# Minibinder variants against Aerococcus precorrin-2 dehydrogenase

The target was precorrin-2 dehydrogenase from Aerococcus.

Target sequence: MYPVMLDISHWSVLIIGGGRIAERKLQGLIKEAAQVTVLAPRVTERIADWARKGKLIWSQQAYQGPLDLQGYQMIFACTDQAEINQAIAEDLGSGQLINQTGDKRASNFFNMKTINHEGYLIAISSQGQSPAGAKALGESIASYLKDKENRI

Starting binder: DKPKIDVKVTWDKNLAVVSIEINNGKKIKVRLPKNGDRKVSFDYGEDGKYPVYIELKKEKDKAKLFVEIKDKDGKVVFEKVYEER

Backbone model:
């Protein structure tokens, strides 16, 4: 596993799926990527609201095949159907980044727990071994940093 | 005054690309694969002032594309059908 920071400000990002998992991925993406597209026949109210605010493009249909992946550097497969998520992974082109929710073997990049403090970014990963441990460590570090700020 | 609306459609082998620019704002490019029917919606502009709806209908060997843009009052300010030749 090789940790990196990516500048995605010139990238087109595709989210396939319109549920709460897609919603969580979108919170960080819509302010960083050049364009964000959600491909789903139905979306949550919050995703629809983001489309109405010009934050993303809603493509209102299900995944249909490899042409749906053309033109995107980064793809999140977030459907509630494992067969569709598997088909997306098989249809992926060379050099495209994919995160398939719930299947780390089908993913070639992952999000990390992040903390912003005094102009620094702290990133935490258990490398897939203990998501609860990474979360707990992040909370401990954030609490420590907050307590340090309050020592007056 | 009426908004300045510039919509361009480019037909490619596998895609229709719709380019939208309103009042010299940011150019938005929407990609629609031609291998099936597509519906796309978003609001153009910083505060979502212009609702955009795009529909592609695949016919046997060609596609038709419908673009509709409204203002924030819900009035249609642009509406056009494009046919692939």
């Amino acid at each position: 596993m090789y940790p990196v920071m990516l500048d995605i400000s010139h990238w087109s990002v595709l989210i396939i799926g319109g549920g709460r998992i897609a919603e969580r991925k979108l919170q960080g993406l819509i302010k960083e990527a050049a364009q964000v597209t959600v491909l789903a026949p139905r979306v949550t109210e919050r995703i629809a609201d983001w489309a109405r605010k010009g934050k993303l493009i809603w493509s209102q249909q299900a995944y249909q095949g490899p042409l749906d992946l053309q033109g995107y550097q980064m793809i999140f497969a977030c459907t509630d159907q494992a067969e569709i998520n598997q088909a997306i992974a098989e249809d992926l082109g060379s050099g495209q980044l994919i995160n398939q929710t719930g299947d780390k073997r089908a993913s070639n990049f992952f999000n990390m727990k992040t903390i912003n403090h005094e102009g620094y970014l702290i990133a935490i990963s258990s490398q897939g071994q203990s998501p609860a441990g990474a979360k707990a460590l992040g909370e401990s570090i954030a609490s420590y940093l907050k307590d340090k700020e309050n020592r007056i | 005054d009426k908004p300045k609306i510039d919509v361009k459609v480019t037909w490619d082998k596998n895609l229709a690309v719709v380019s939208i620019e309103i009042n010299n704002g940011k150019k938005i490019k929407v990609r629609l694969p031609k291998n099936g029917d597509r519906k796309v919606s978003f609001d153009y502009g910083e505060d979502g002032k212009y609702p955009v709806y795009i529909e592609l209908k695949k016919e046997k060997d060609k596609a038709k594309l419908f673009v509709e843009i409204k203002d924030k009052d819900g009035k249609v300010v642009f509406e056009k059908v494009y046919e692939e030749r």

All structures and outcomes here are computed predictions, and none was measured in a laboratory.

## The binder loops at positions 24 and 48

N24G was predicted to improve binding to the target. Binder residue N24 sat in a loop with no stable contact to the target, and glycine made none either, so the contacts did not explain the gain. Glycine can adopt backbone angles that are difficult for other residues and may have suited the loop better. The substitution was carried forward into the baseline, the best design so far, on which each following variant was built.

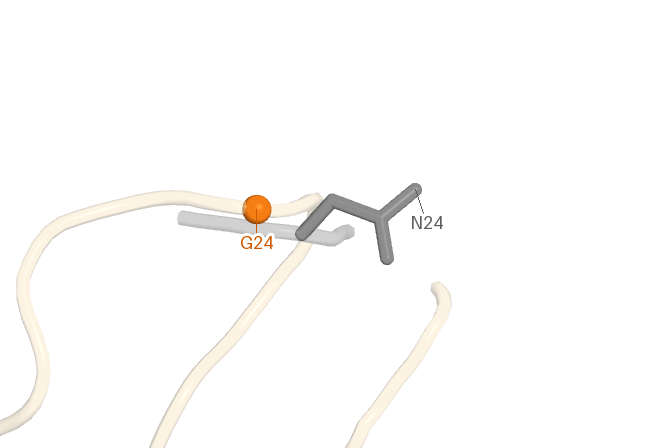
N24G, with no target residue near enough to draw; close-ups show the old side chain in gray, the new one in orange and target residues in blue. These views use one predicted model apiece and draw its polar contacts as dashes; the discussion ignores those that don't recur across predictions.

For G48Q, the predicted effect on binding was strongly unfavorable. Binder G48, also in a loop, had only grazed target R52, K53 and G54, at the end of a helix. With glutamine there, no reliable placement of the binder emerged, so its new contacts could not be read. Possibly the loop needed glycine's flexibility, or had no room for a side chain so near the target. G48 was retained.

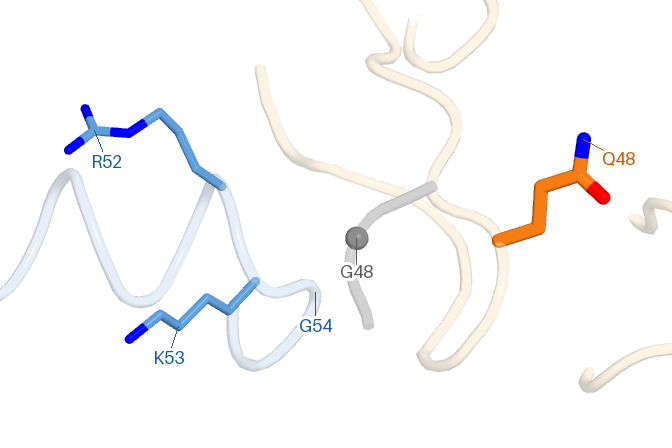
G48Q beside target R52, K53 and G54, with the variant superimposed on the earlier design's pose.

## Strand 4 and the nearby L67 patch

Relative to the baseline, R38M was predicted to strongly disfavor complex formation. On the binder's fourth strand, R38 had packed against target Q61 and formed a salt bridge with target D68. Methionine kept the packing but, being uncharged, could not replace the bridge. A backbone hydrogen bond to Q61 also moved from binder K39 to binder D37. The lost charge pair was the likeliest cause, suggesting that a long, flexible side chain alone was insufficient here. R38 stayed.

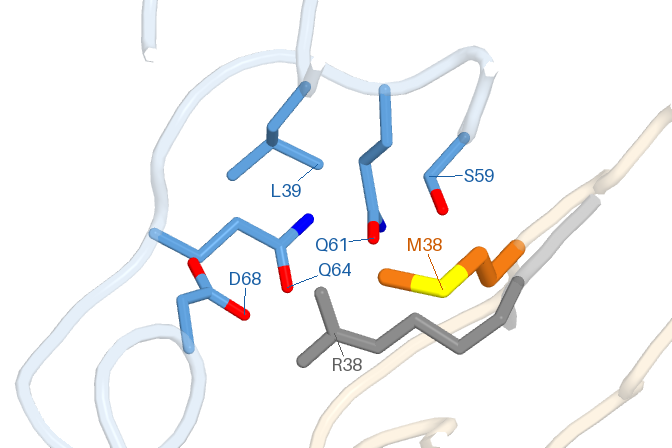
R38M among target L39, S59, Q61, Q64 and D68.

With D43R, the binder was expected to bind the target much less readily. Farther along strand 4, binder D43 had made a backbone-to-backbone hydrogen bond with target A51 and packed against target R52. Arginine still touched R52 and hydrogen-bonded to its backbone, but the A51 bond disappeared. A long, positive side chain beside the target's own arginine may have pushed the strand out of its preferred position. The substitution was dropped.

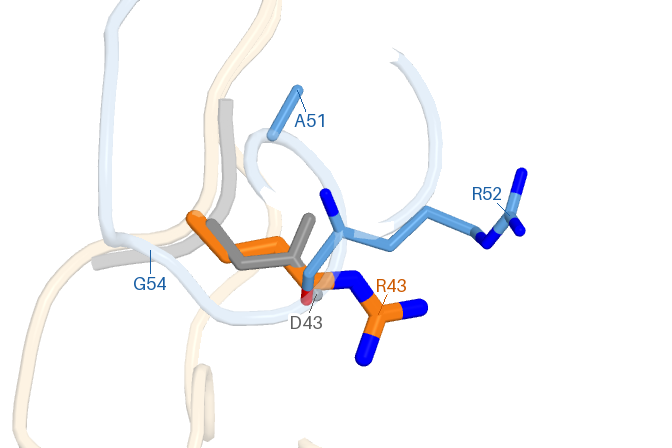
D43R next to target A51, R52 and G54.

L15M strengthened predicted binding. Binder L15, on strand 2, had been in only marginal contact with target L67 and Q70, whereas methionine packed against Q70. Its unbranched side chain is similarly hydrophobic but reaches farther and bends more freely, which plausibly let it close a small gap. L15M joined N24G in the baseline.

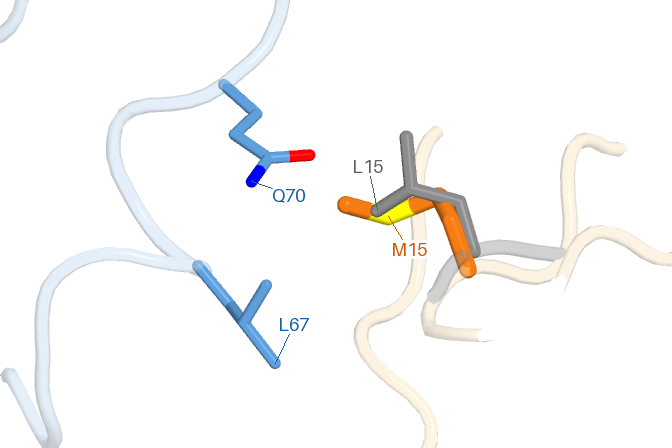
L15M facing target L67 and Q70.

The computed effect of D43G on binding was favorable. Glycine gave up the aspartate's packing against target R52 but preserved the backbone bond with target A51. Elsewhere, binder M15 now packed against target L67 as well, hinting that the binder had settled a little differently.

Arginine and glycine had both removed the negative charge at position 43, with opposite outcomes, so that loss alone could not explain them. The better reading was that the backbone approach to A51 mattered more than side-chain contact with R52. D43G was adopted, making the baseline L15M/N24G/D43G.

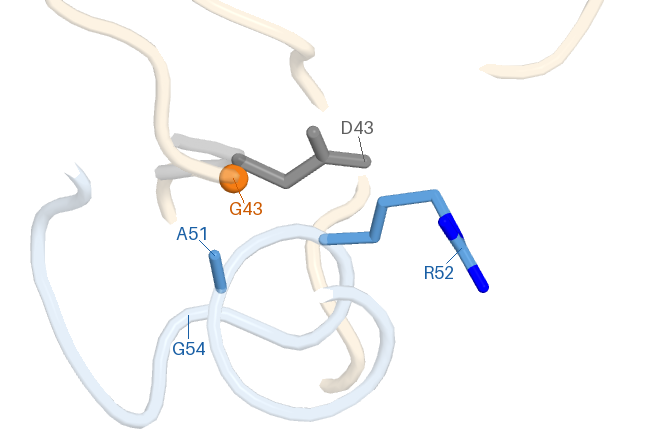
D43G alongside target A51, R52 and G54.

## Contacts with target Q35 and L67

Against that baseline, K29S seemed to leave predicted complex formation unaffected. Binder K29, on strand 3, had made a backbone hydrogen bond to Q35 on a target strand, and serine did the same. Because the contact used the main chain, the length and charge of lysine appeared dispensable. The baseline kept K29.

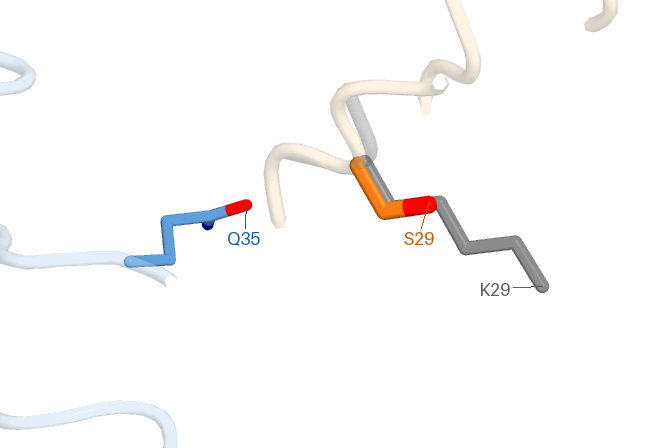
K29S near target Q35.

With N14Y, the binder was predicted to bind about as before. Binder loop residue N14 had packed against target L67, and so did tyrosine. An aromatic ring might seem a better partner for leucine than a small amide, but it found no additional target residue to contact. It was not carried forward.

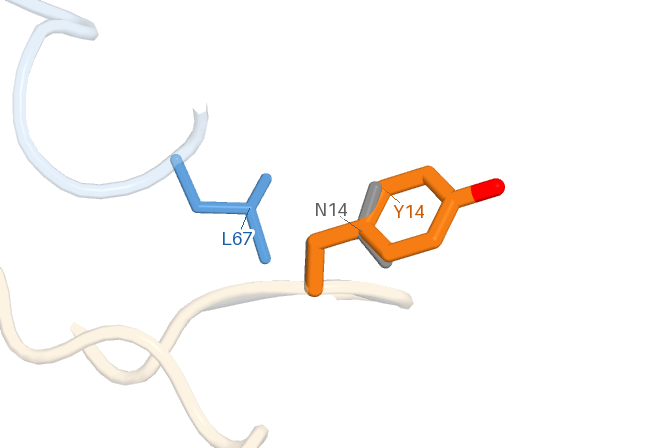
N14Y beside target L67.

## The pairing with the target strand

S41K did not appreciably move predicted binding. Binder S41, on strand 4, had paired backbone to backbone with target W58. Lysine preserved that pairing and added a hydrogen bond to target Q60. Such a bond may gain little when a flexible side chain must be held still and water could satisfy both partners instead. S41 remained.

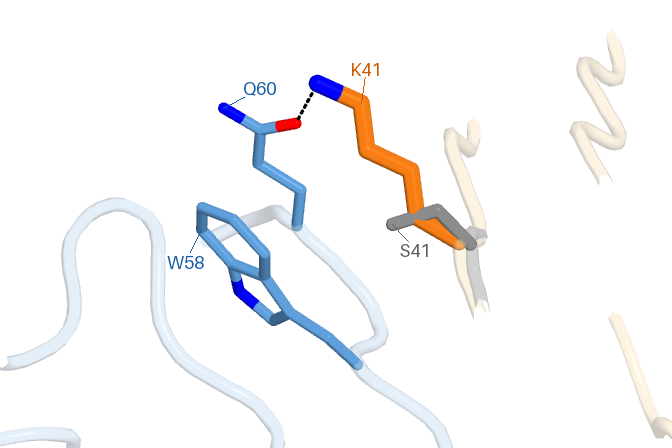
S41K with target W58 and Q60.

K39R was likewise neutral for predicted binding. Binder K39 had continued the strand pairing through a backbone-to-backbone bond with target Q60, and its backbone also bonded to target Q61. Arginine reproduced these contacts and kept the positive charge, so its guanidinium group had no evident advantage. The baseline was unchanged.

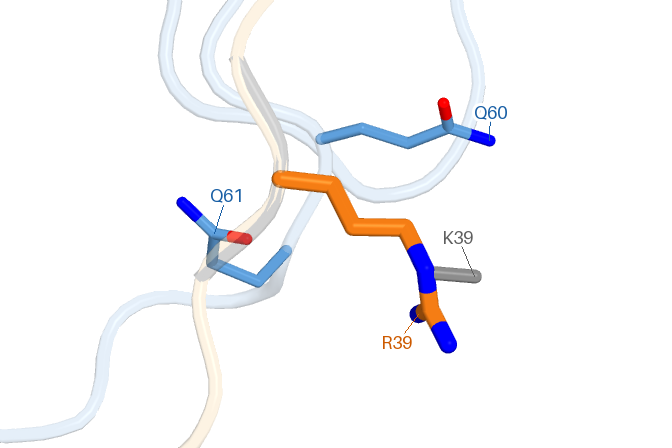
K39R with target Q60 and Q61.

## Strand 3 and the loop into strand 4

Compared with the baseline, D37H left modelled complex formation about the same. Binder D37, in the loop just before strand 4, had only brushed target Q61 and Q64, and histidine was equally peripheral. Neighboring binder R38 gained packing against Q64, without a clear benefit. The negative charge at position 37 seemed unnecessary, but histidine offered no reason to replace it.

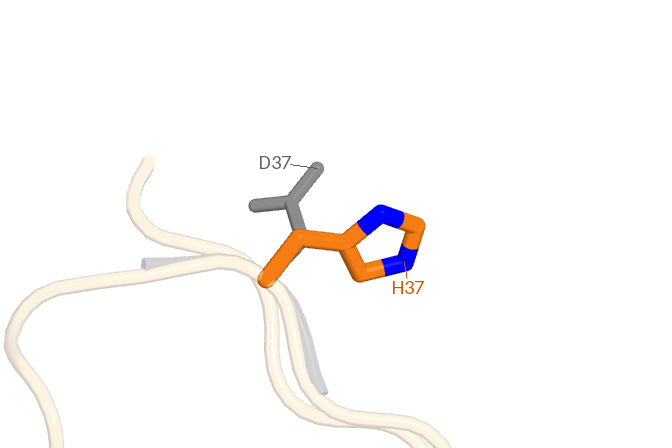
D37H, with no target residue close enough to be shown.

With R31S, the binder was expected to bind as readily as before. Binder R31, on strand 3, had rested against target G71, while the much shorter serine made no lasting contact. This arginine had lacked the salt bridge that R38 had, and its packing on a loop glycine apparently contributed little. R31 was left in place.

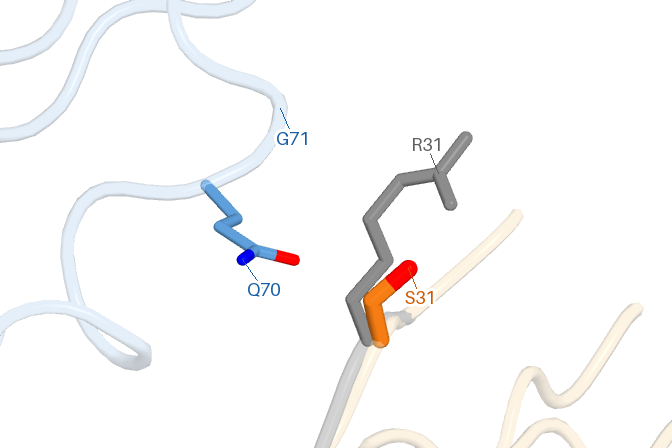
R31S near target Q70 and G71.

N35E made no real difference to predicted binding. Binder loop residue N35 had packed against target L67, and glutamate maintained the contact. Leucine offers no partner for a carboxylate, but the flexible side chain could presumably touch it while keeping the charge in water. The substitution was not kept.

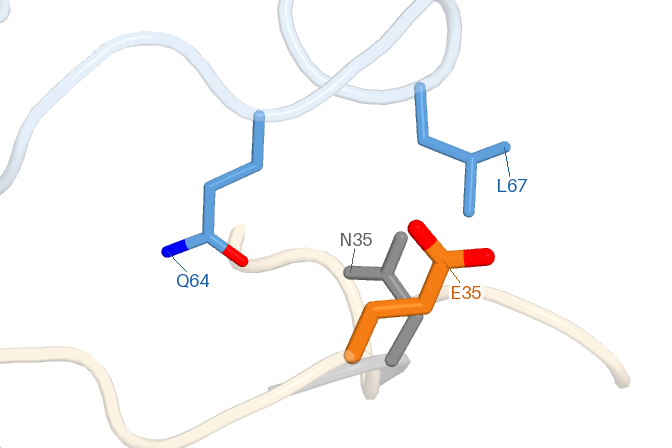
N35E near target Q64 and L67.

## The packing at target I57 and L67

For F42Y, the predicted effect on binding was strongly unfavorable. Binder F42, on strand 4, had packed against target I57, a good hydrophobic match. Tyrosine instead packed against target W58 and Q60, made a backbone-to-backbone bond with W58 and hydrogen-bonded to Q60. Binder K39 gained packing and hydrogen bonding with target Q61, plus a hydrogen bond to target Q64. Meanwhile, binder M15 lost target L67, and binder R38 lost both its Q61 packing and its salt bridge to target D68.

The W58 backbone bond had belonged to position 41 in the baseline, so the strand appeared to have slipped in register. The added hydroxyl may have been poorly accommodated in the original nonpolar site, and the new contacts did not compensate. F42 was retained.

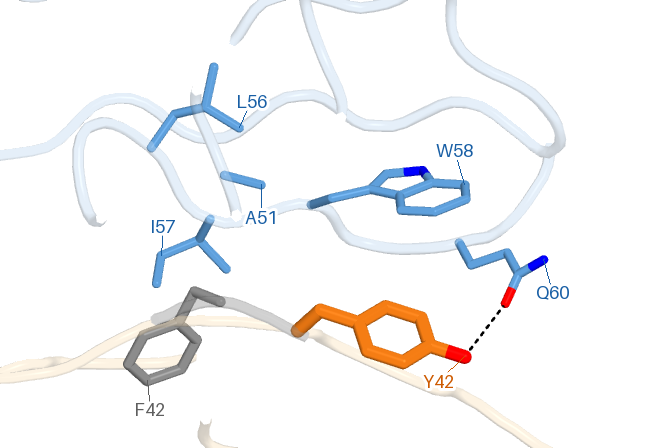
F42Y among target A51, L56, I57, W58 and Q60.

Relative to the baseline, P33A was predicted to disfavor the complex by a wide margin. Binder P33, on strand 3, had packed against target L67, and alanine still did. The changes lay elsewhere: binder I28 and V30 now packed against target I57, and binder R31 against target Y72. As with F42Y, binder M15 left L67, and binder R38 lost target Q61 and the D68 salt bridge.

Proline restricts the backbone, and it may have held this segment in the shape that brought R38 to its partners. On that reading, preserving the local contact was not enough to preserve the binder's placement. P33 stayed.

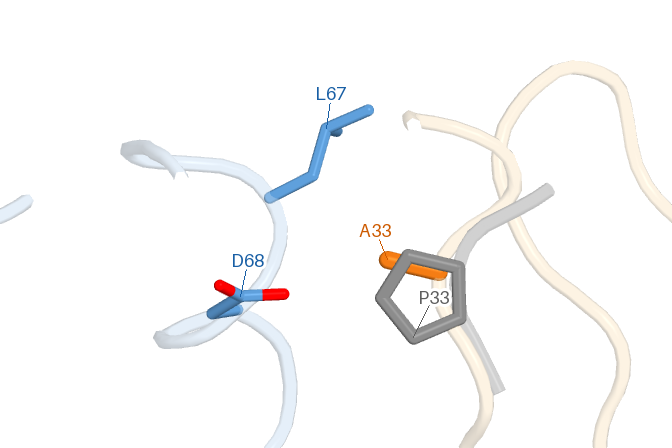
P33A beside target L67 and D68.

## The loop facing target Q64

With G36H, the binder was predicted to bind much as it had. Binder G36 had scarcely reached target Q64, whereas histidine packed against it and formed a hydrogen bond. This loop glycine, unlike G48, tolerated a sizable side chain. The new contacts may have been offset by lost backbone freedom, or been too exposed to count for much. G36H was not adopted.

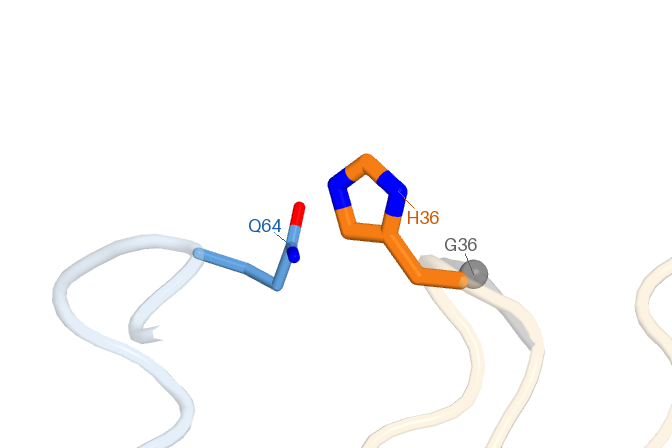
G36H facing target Q64.

## The resulting design

The best design overall was L15M/N24G/D43G. It was predicted to bind far better than the starting binder, with a confidently modelled interface in which binder G48 also made a backbone-to-backbone hydrogen bond with target K53.

Final binder: DKPKIDVKVTWDKNMAVVSIEINGGKKIKVRLPKNGDRKVSFGYGEDGKYPVYIELKKEKDKAKLFVEIKDKDGKVVFEKVYEER

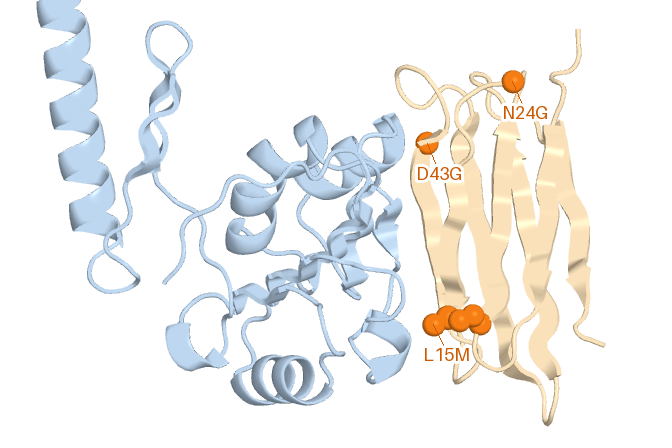
The whole final complex, with the target in pale blue, the binder in pale orange and the side chains that differ from the start as orange spheres.

## What the target wanted from a binder

The predictions favored a binder strand laid along the target, with backbone bonds from binder positions 39, 41 and 43 to target Q60, W58 and A51. Positions 39 and 41 tolerated the polar replacements tried. The side chains to preserve were a positively charged arginine at 38 for target D68 and a nonpolar phenylalanine at 42 for target I57. Binder V40 against target S59, and K26 bonding to the backbone of target A34, also formed part of the interface but were never varied.

Beside target A51 to G54, the predictions preferred glycine at binder positions 43 and 48. Around target L67 and Q70, they favored a flexible, hydrophobic methionine at 15 and a rigid proline at 33. Glycine at 24 helped without a stable target contact, while binder positions 14, 29, 31, 35, 36 and 37 accepted their substitutions with little predicted change.

The changes to avoid were long side chains at 43 or 48, loss of the charge at 38, a hydroxyl on the ring at 42 and loss of the proline at 33. Extra hydrogen bonds at 36 and 41 brought no clear gain, and every strongly unfavorable variant with a readable interface had lost either the D68 salt bridge or the A51 backbone bond.